Target, a bacterial MmcQ-like protein: MTKRQLINYCLEHYDCILDYPFDEVTAVMKLTANQKMFALIAERNESVYINLKCNPDEALILRDQFGCITEGYHMNKKHWNTVIQDGDVPFELVQTMMDNSYDLVKPKMKK

Starting binder, a nanobody: QVQLVESGGGLVQAGGSLRLSCAASGITDIILAMGWYRQAPGKERELVAGIIFLDGRTYYADSVKGRFTISRDNAKNTVYLQMNSLKPEDTAVYYCAALVADEDLLEYWGQGTQVTVSS

In silico complex, binder last:
Amino acid sequence: MTKRQLINYCLEHYDCILDYPFDEVTAVMKLTANQKMFALIAERNESVYINLKCNPDEALILRDQFGCITEGYHMNKKHWNTVIQDGDVPFELVQTMMDNSYDLVKPKMKK
Amino acid sequence: QVQLVESGGGLVQAGGSLRLSCAASGITDIILAMGWYRQAPGKERELVAGIIFLDGRTYYADSVKGRFTISRDNAKNTVYLQMNSLKPEDTAVYYCAALVADEDLLEYWGQGTQVTVSS
Repeated sequence: MTKRQLINYCLEHYDCILDYPFDEVTAVMKLTANQKMFALIAERNESVYINLKCNPDEALILRDQFGCITEGYHMNKKHWNTVIQDGDVPFELVQTMMDNSYDLVKPKMKK
Repeated sequence: QVQLVESGGGLVQAGGSLRLSCAASGITDIILAMGWYRQAPGKERELVAGIIFLDGRTYYADSVKGRFTISRDNAKNTVYLQMNSLKPEDTAVYYCAALVADEDLLEYWGQGTQVTVSS
């Protein structure tokens, strides 16, 4: 998926806004409810990537199974994965990971 | 917890220079980016300069390109904004911001420092 496709998907499926807090190219998807971000979408070495929050145990399993999934680029490696959009990543996998990241970040009733 | 403290603001004549500093403390994890915003009276807050910690890339608003330089000191979790050739339209409260990636991905903000450029 392209950067624009990822952004548009997020805006369509989640209660979030697009922001570029520190340049014109590093996009974050920010929840309107709590100001937290569940996705960071950028480019590195001419490849699009998306950083997504993940359950730590599930993060390790995903990284072992998929070469396009790594520890989060310059992020907390326990809770964040990077998914590289190199053309081989299944869209359904990225969609599931975006859903899970949003669910982990959205407000909880017991805070 | 995470705190950002700006310093270096003040009154300066047009054509002069100031250097702003922003020291981040309470960091228990990774800073992804830091930057400077400004807000003039009656105007919306605007991004002035940013620096991405992953690769050191910098960003500048068109209104300050060639006059302002953002830099960092990795040893101190500190960023600087060197402001040269200052103009009256640069008058604003300048805010430091940081994007910090620990369990949550959040922005943090300083209290702001006033920069006033007189004719």

The site spans strands and loops of the target, including the stretch from P21 to T26, the neighbors K36 and M37, and the loop from Y73 to H79. The nanobody meets it with all three CDRs and part of its framework. Residues are numbered sequentially along each chain, not by an antibody scheme.

All structures and binding outcomes here come from computation, not experiment. Each candidate is built on the reference, the best design so far, and compared with it.

## Candidate 1: D55A

Q: Binder D55, in CDR2, has no lasting contact with the target. What does D55A do?

A: It is predicted to be damaging. Alanine makes no lasting contact either. Elsewhere, binder R57 gains a hydrogen bond to target T26, while binder L105 loses its backbone hydrogen bond with target M37. Nothing at position 55 itself explains the result. The starting design remains the reference.

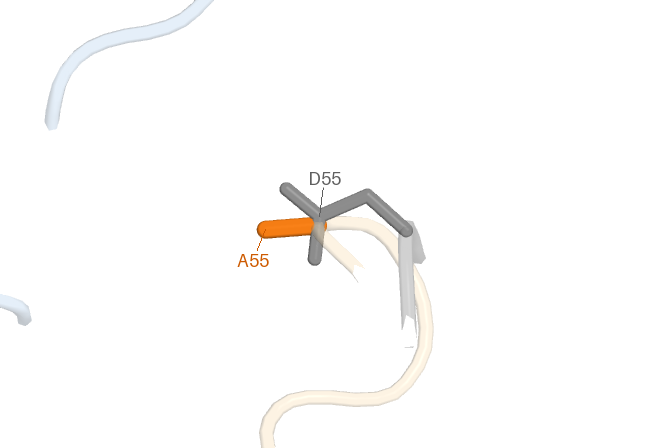
D55A, with no target residue near enough to draw; close-ups show the old side chain in gray, the new in orange and target residues in blue. In every panel, a dashed line is a polar contact in that particular model; the description keeps to bonds found in a majority of the models.

## Candidate 2: A33L

Q: Binder A33, in CDR1, rests against target F22. How does the larger leucine of A33L fare?

A: The mutation is predicted to destabilize the complex severely, and is dropped. No reliable binding arrangement emerges, so there are no new contacts to read. Alanine probably already fills the space beside the ring.

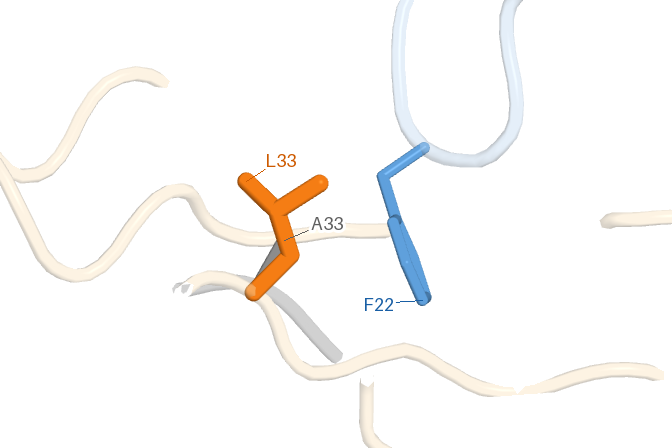
A33L beside target F22.

## Candidate 3: L106F

Q: Binder L106, in CDR3, lies against target K36. What follows from L106F?

A: Phenylalanine is predicted to be damaging, so leucine stays. The ring touches target Q35 as well as K36, while neighboring binder E107 moves from target M37 to F22. A rigid ring may disturb this end of CDR3 while gaining little from two polar side chains.

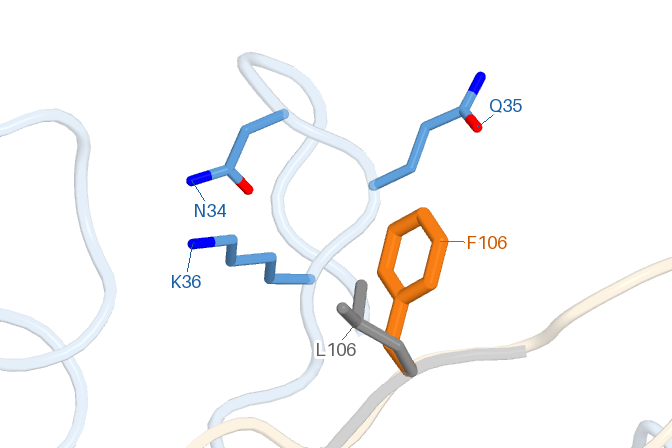
L106F with target N34, Q35 and K36.

## Candidate 4: G35A

Q: Binder G35, in CDR1, only grazes target F22. What happens when G35A adds a methyl group?

A: This small change is predicted to be highly damaging and is discarded. Alanine does press against F22, but binder A97 loses that ring, and binder L105 loses its backbone bond with target M37. Glycine's lack of a side chain likely lets F22 settle into the binder's surface.

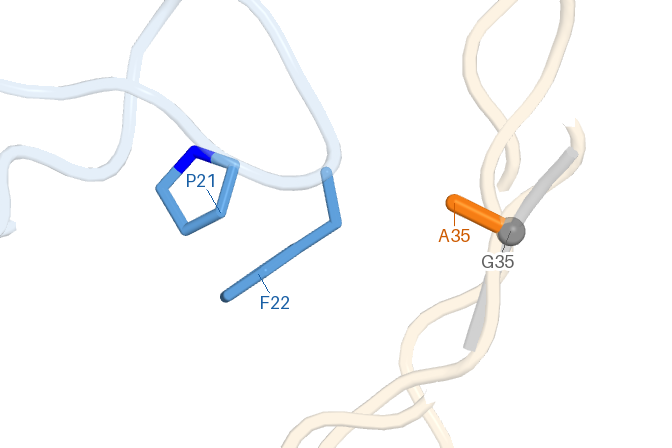
G35A with target P21 and F22.

## Candidate 5: A98I

Q: Binder A98, in CDR3, has only marginal contact with target F22. What is the effect of A98I?

A: It is predicted to destabilize the complex strongly, and the reference is unchanged. Isoleucine gets no better hold on F22. Binder L32, D104 and L105 lose contacts with target M75, K36 and M37, respectively, suggesting that the branched side chain displaces the surrounding loops.

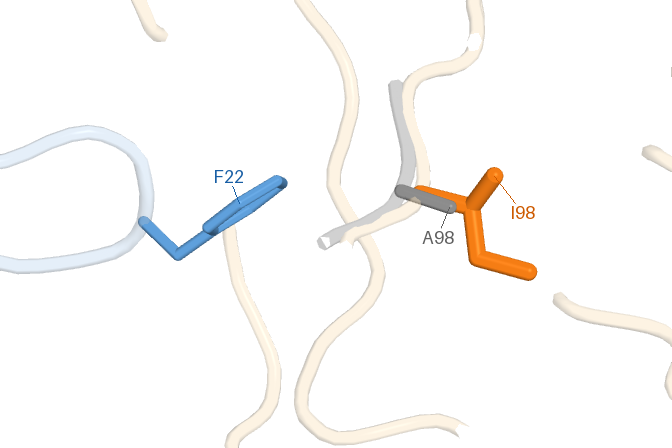
A98I near target F22.

## Candidate 6: G35Y

Q: G35Y puts an aromatic ring where the binder's glycine skims target F22. How does it compare?

A: Tyrosine is predicted to be very damaging and is not kept. The binder cannot be placed on the target with confidence. Together with G35A, this suggests there is no room for a side chain here.

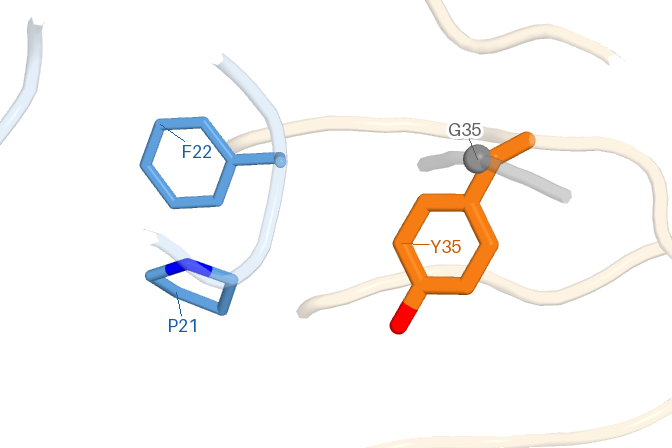
G35Y with target P21 and F22.

## Candidate 7: A33F

Q: What if A33F replaces the binder alanine that lies against target F22?

A: The swap is predicted to destabilize the complex greatly, so alanine stays. As with leucine, no dependable complex is modelled. Aromatic rings can stack favorably, but this one probably takes the space F22 needs.

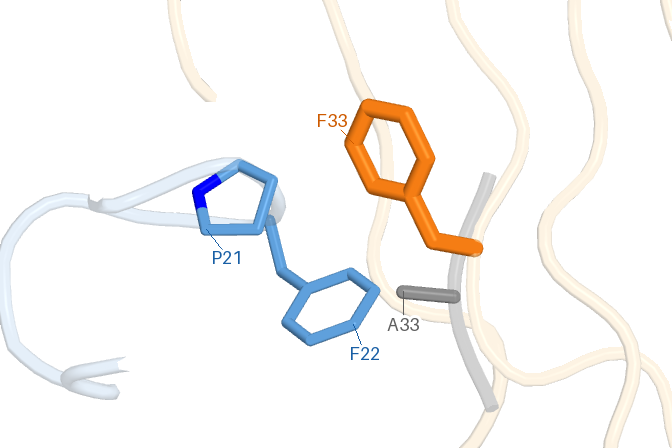
A33F with target P21 and F22.

## Candidate 8: F53W

Q: Binder F53, in CDR2, brushes target H74. What does F53W change?

A: Tryptophan is predicted to be tolerated, with no clear gain, and the reference stands. It too only brushes H74, although binder D102 and E103 lose backbone hydrogen bonds to target W80 and K53. The larger ring probably has room but little extra surface to cover.

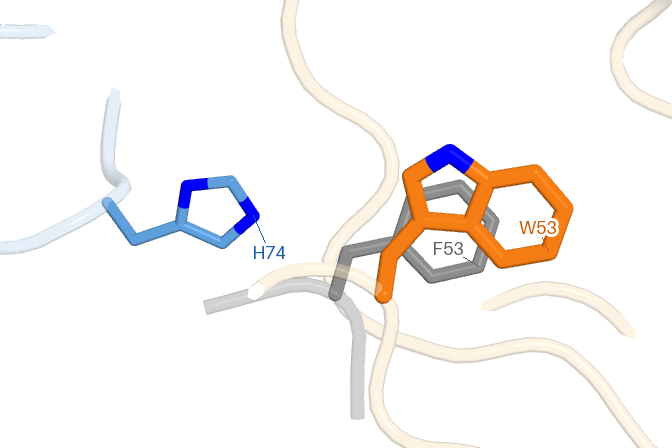
F53W near target H74.

## Candidate 9: L32V

Q: Binder L32, in CDR1, sits against target H74 and M75. What comes of shortening it with L32V?

A: The mutation is predicted to be advantageous and enters the reference. Valine only lightly touches target L40, H74 and M75, but binder F53 now rests on H74. Binder E107 loses a salt bridge with target K30. The shorter side chain may let CDR1 and CDR2 fit better around H74.

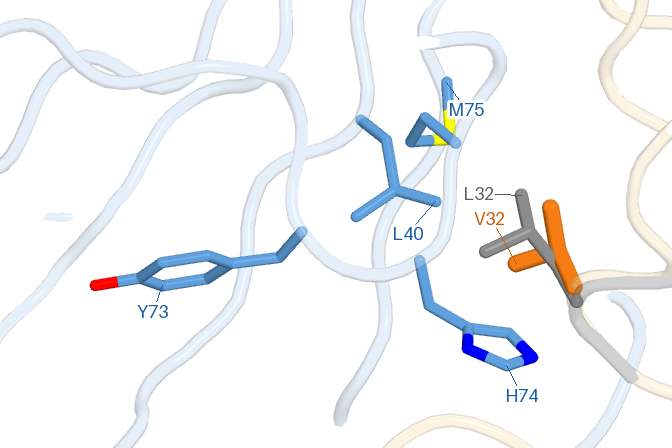
L32V with target L40, Y73, H74 and M75.

## Candidate 10: I30Y

Q: Binder I30, also in CDR1, contacts target H74 and M75. How does I30Y fare?

A: It is predicted to stabilize the complex and joins V32 in the reference. Tyrosine lies against target M75 and N76. Binder D29 gives up its hydrogen bond to N76, binder D102 forms one, and binder V32 closes on M75. A side chain with some polar character may suit this partly polar loop better than isoleucine.

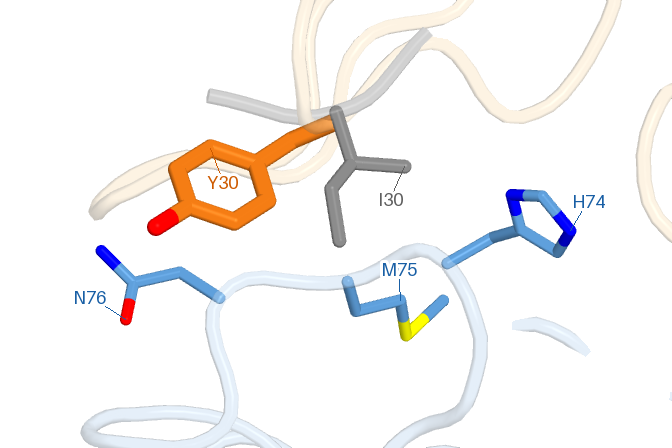
I30Y with target H74, M75 and N76.

## Candidate 11: Y30N and L54A

Q: Binder Y30 contacts target M75 and N76, while binder L54, in CDR2, now contacts target R44, Y73 and H74. What do Y30N and L54A do together?

A: The pair is predicted to be tolerated, leaving the reference as it is. Asparagine keeps both contacts and hydrogen bonds to the N76 backbone, whereas alanine retains only Y73. Neither large side chain seems essential, though a gain at one position could mask a loss at the other.

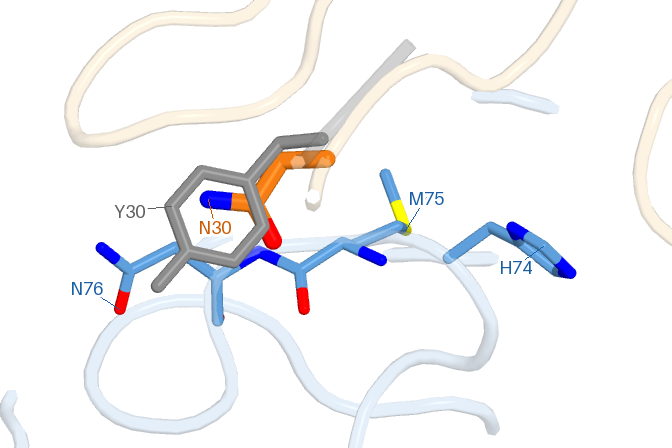
The Y30N mutation with target H74, M75 and N76.

## Candidate 12: M34I

Q: Binder M34, in CDR1, scarcely meets target F22. What is the result of M34I?

A: Predicted stability is essentially unchanged, and methionine stays. Isoleucine is similarly remote from F22, while binder I52 picks up target D23. This side chain probably faces the nanobody's core, where another hydrophobic residue can serve.

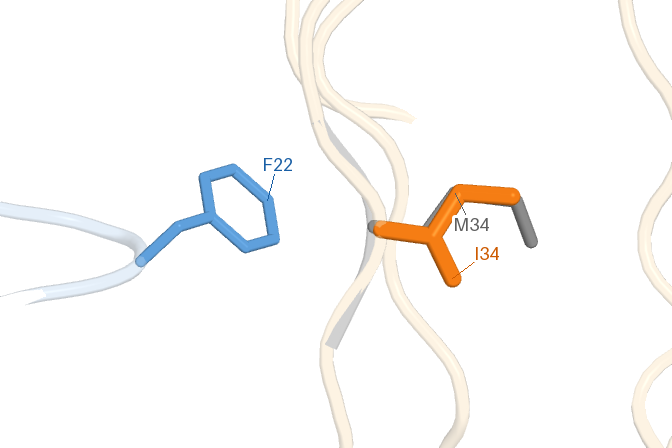
M34I near target F22.

## Candidate 13: Y30S

Q: What happens when Y30S trades the binder ring lying on target M75 and N76 for a small hydroxyl side chain?

A: Serine is predicted to be tolerated, but does not displace the reference. It touches M75 and hydrogen bonds to the N76 backbone. That bond may make up for the lost ring surface.

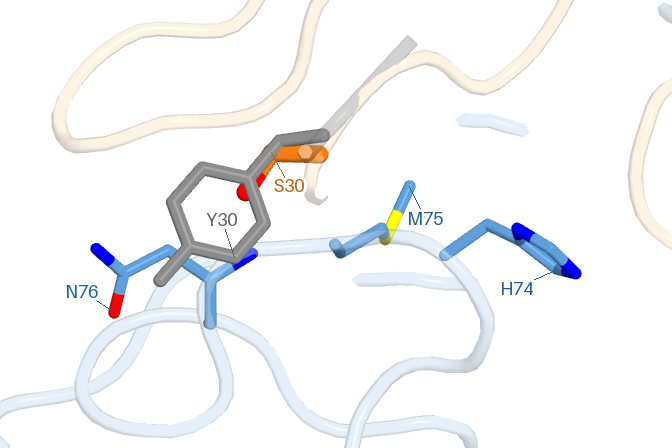
Y30S with target H74, M75 and N76.

## Candidate 14: L54V and D55A

Q: Binder L54 contacts target R44, Y73 and H74, and binder D55 has no steady partner. How do L54V and D55A behave together?

A: The combination is predicted to be advantageous, and both mutations are carried forward. Valine rests on target L40, and alanine comes within slight reach of target T26, A42, E43 and R44. Binder I52 gains target F22 and D23, and binder V32 gains target H74. Smaller side chains may let CDR2 sit closer. Neither mutation can take the credit: L54V is untested alone, and D55A alone was predicted to be damaging in the starting design.

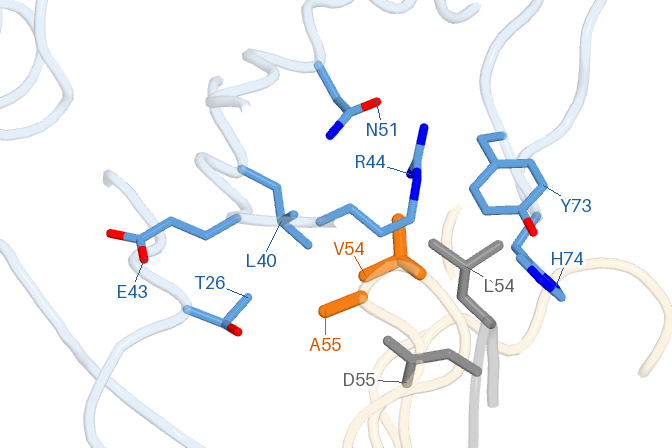
L54V and D55A amid target T26, L40, E43, R44, N51, Y73 and H74.

## Candidate 15: L99F

Q: Binder L99, in CDR3, touches target F22 and M37. What does L99F bring?

A: Phenylalanine is predicted to destabilize the complex and is set aside. It adds target P21 to those contacts, but binder A97, I52 and V32 lose target F22, T26 and H74, respectively. The ring likely wedges its neighbors away from the target.

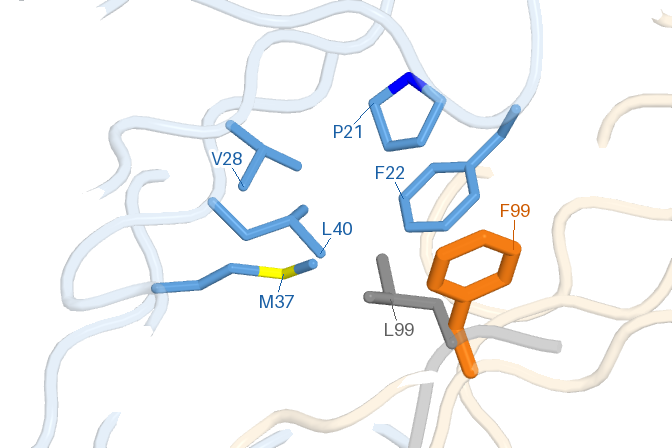
L99F with target P21, F22, V28, M37 and L40.

## Candidate 16: A55L

Q: Binder A55 lightly touches target T26, A42, E43 and R44. What is the effect of A55L?

A: The mutation is predicted to be damaging, so alanine remains. Leucine reaches R44, but binder V54 shifts from target L40 to Y73, and binder I52 loses T26. The added bulk seems to undo the close seating of CDR2.

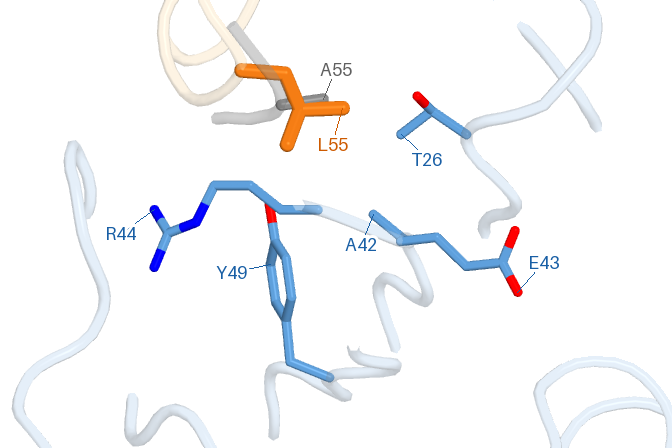
A55L with target T26, A42, E43, R44 and Y49.

## Candidate 17: Y30N

Q: Binder Y30 lies along target M75 and N76. How does Y30N fare by itself in the current reference?

A: It is predicted to be tolerated, with no clear advantage, and tyrosine is retained. Asparagine again keeps both contacts and bonds to the N76 backbone, while binder V32 loses target H74. Engaging N76, as tyrosine, serine and asparagine all do, appears to matter more than size.

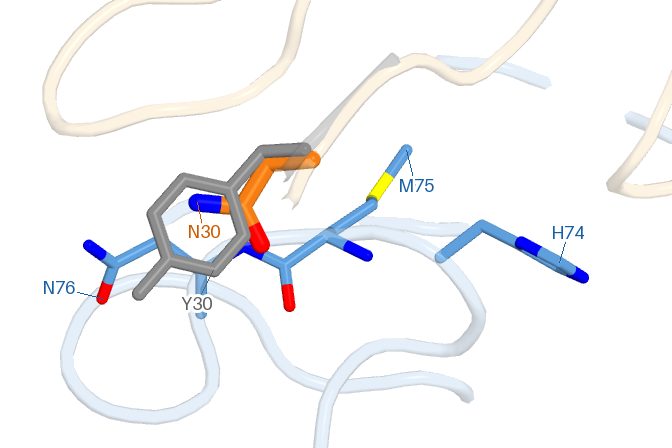
Y30N with target H74, M75 and N76.

## What the target wants

The best design carries I30Y, L32V, L54V and D55A. It is predicted to be much more stable in complex than the start, with a confidently modelled interface.

Its sequence: QVQLVESGGGLVQAGGSLRLSCAASGITDYIVAMGWYRQAPGKERELVAGIIFVAGRTYYADSVKGRFTISRDNAKNTVYLQMNSLKPEDTAVYYCAALVADEDLLEYWGQGTQVTVSS

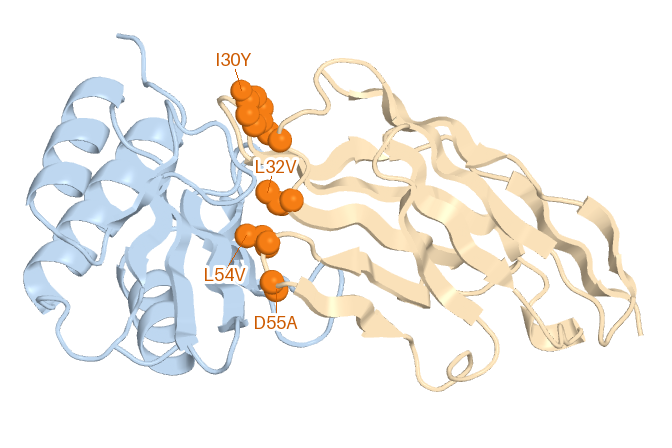
The final complex, with the target in pale blue, the binder in pale orange and the side chains that differ from the start as orange spheres.

The predictions favor leaving room for target F22. Binder A33, L47, I52, A97 and L99 surround it, with G35 and A98 close by. Keep positions 33, 35 and 98 very small, and prefer leucine to phenylalanine at 99.

Along the target loop from H74 to N76, they favor a compact valine at binder position 32 and a residue at 30 that engages N76, whether tyrosine, asparagine or serine. Either phenylalanine or tryptophan suits position 53. In CDR2, valine at 54 and alanine at 55 are favored as a pair, with the valine against target L40; leucine at 55 is disfavored.

In the model, the binder's CDR3 also forms backbone hydrogen bonds with target M37, K53, N76 and W80. Binder D104 pairs with target K36 and K53, binder L105 covers target M37, L40 and W80, and binder R57 pairs with target D23. These three positions were never varied, but their contacts suggest keeping an acid, a hydrophobic residue and a base, respectively. Beside them, leucine is favored over phenylalanine at binder position 106.

Above all, avoid adding bulk just to gain a contact: at this site, larger side chains that touch more of the target are often predicted to cost their neighbors a good fit.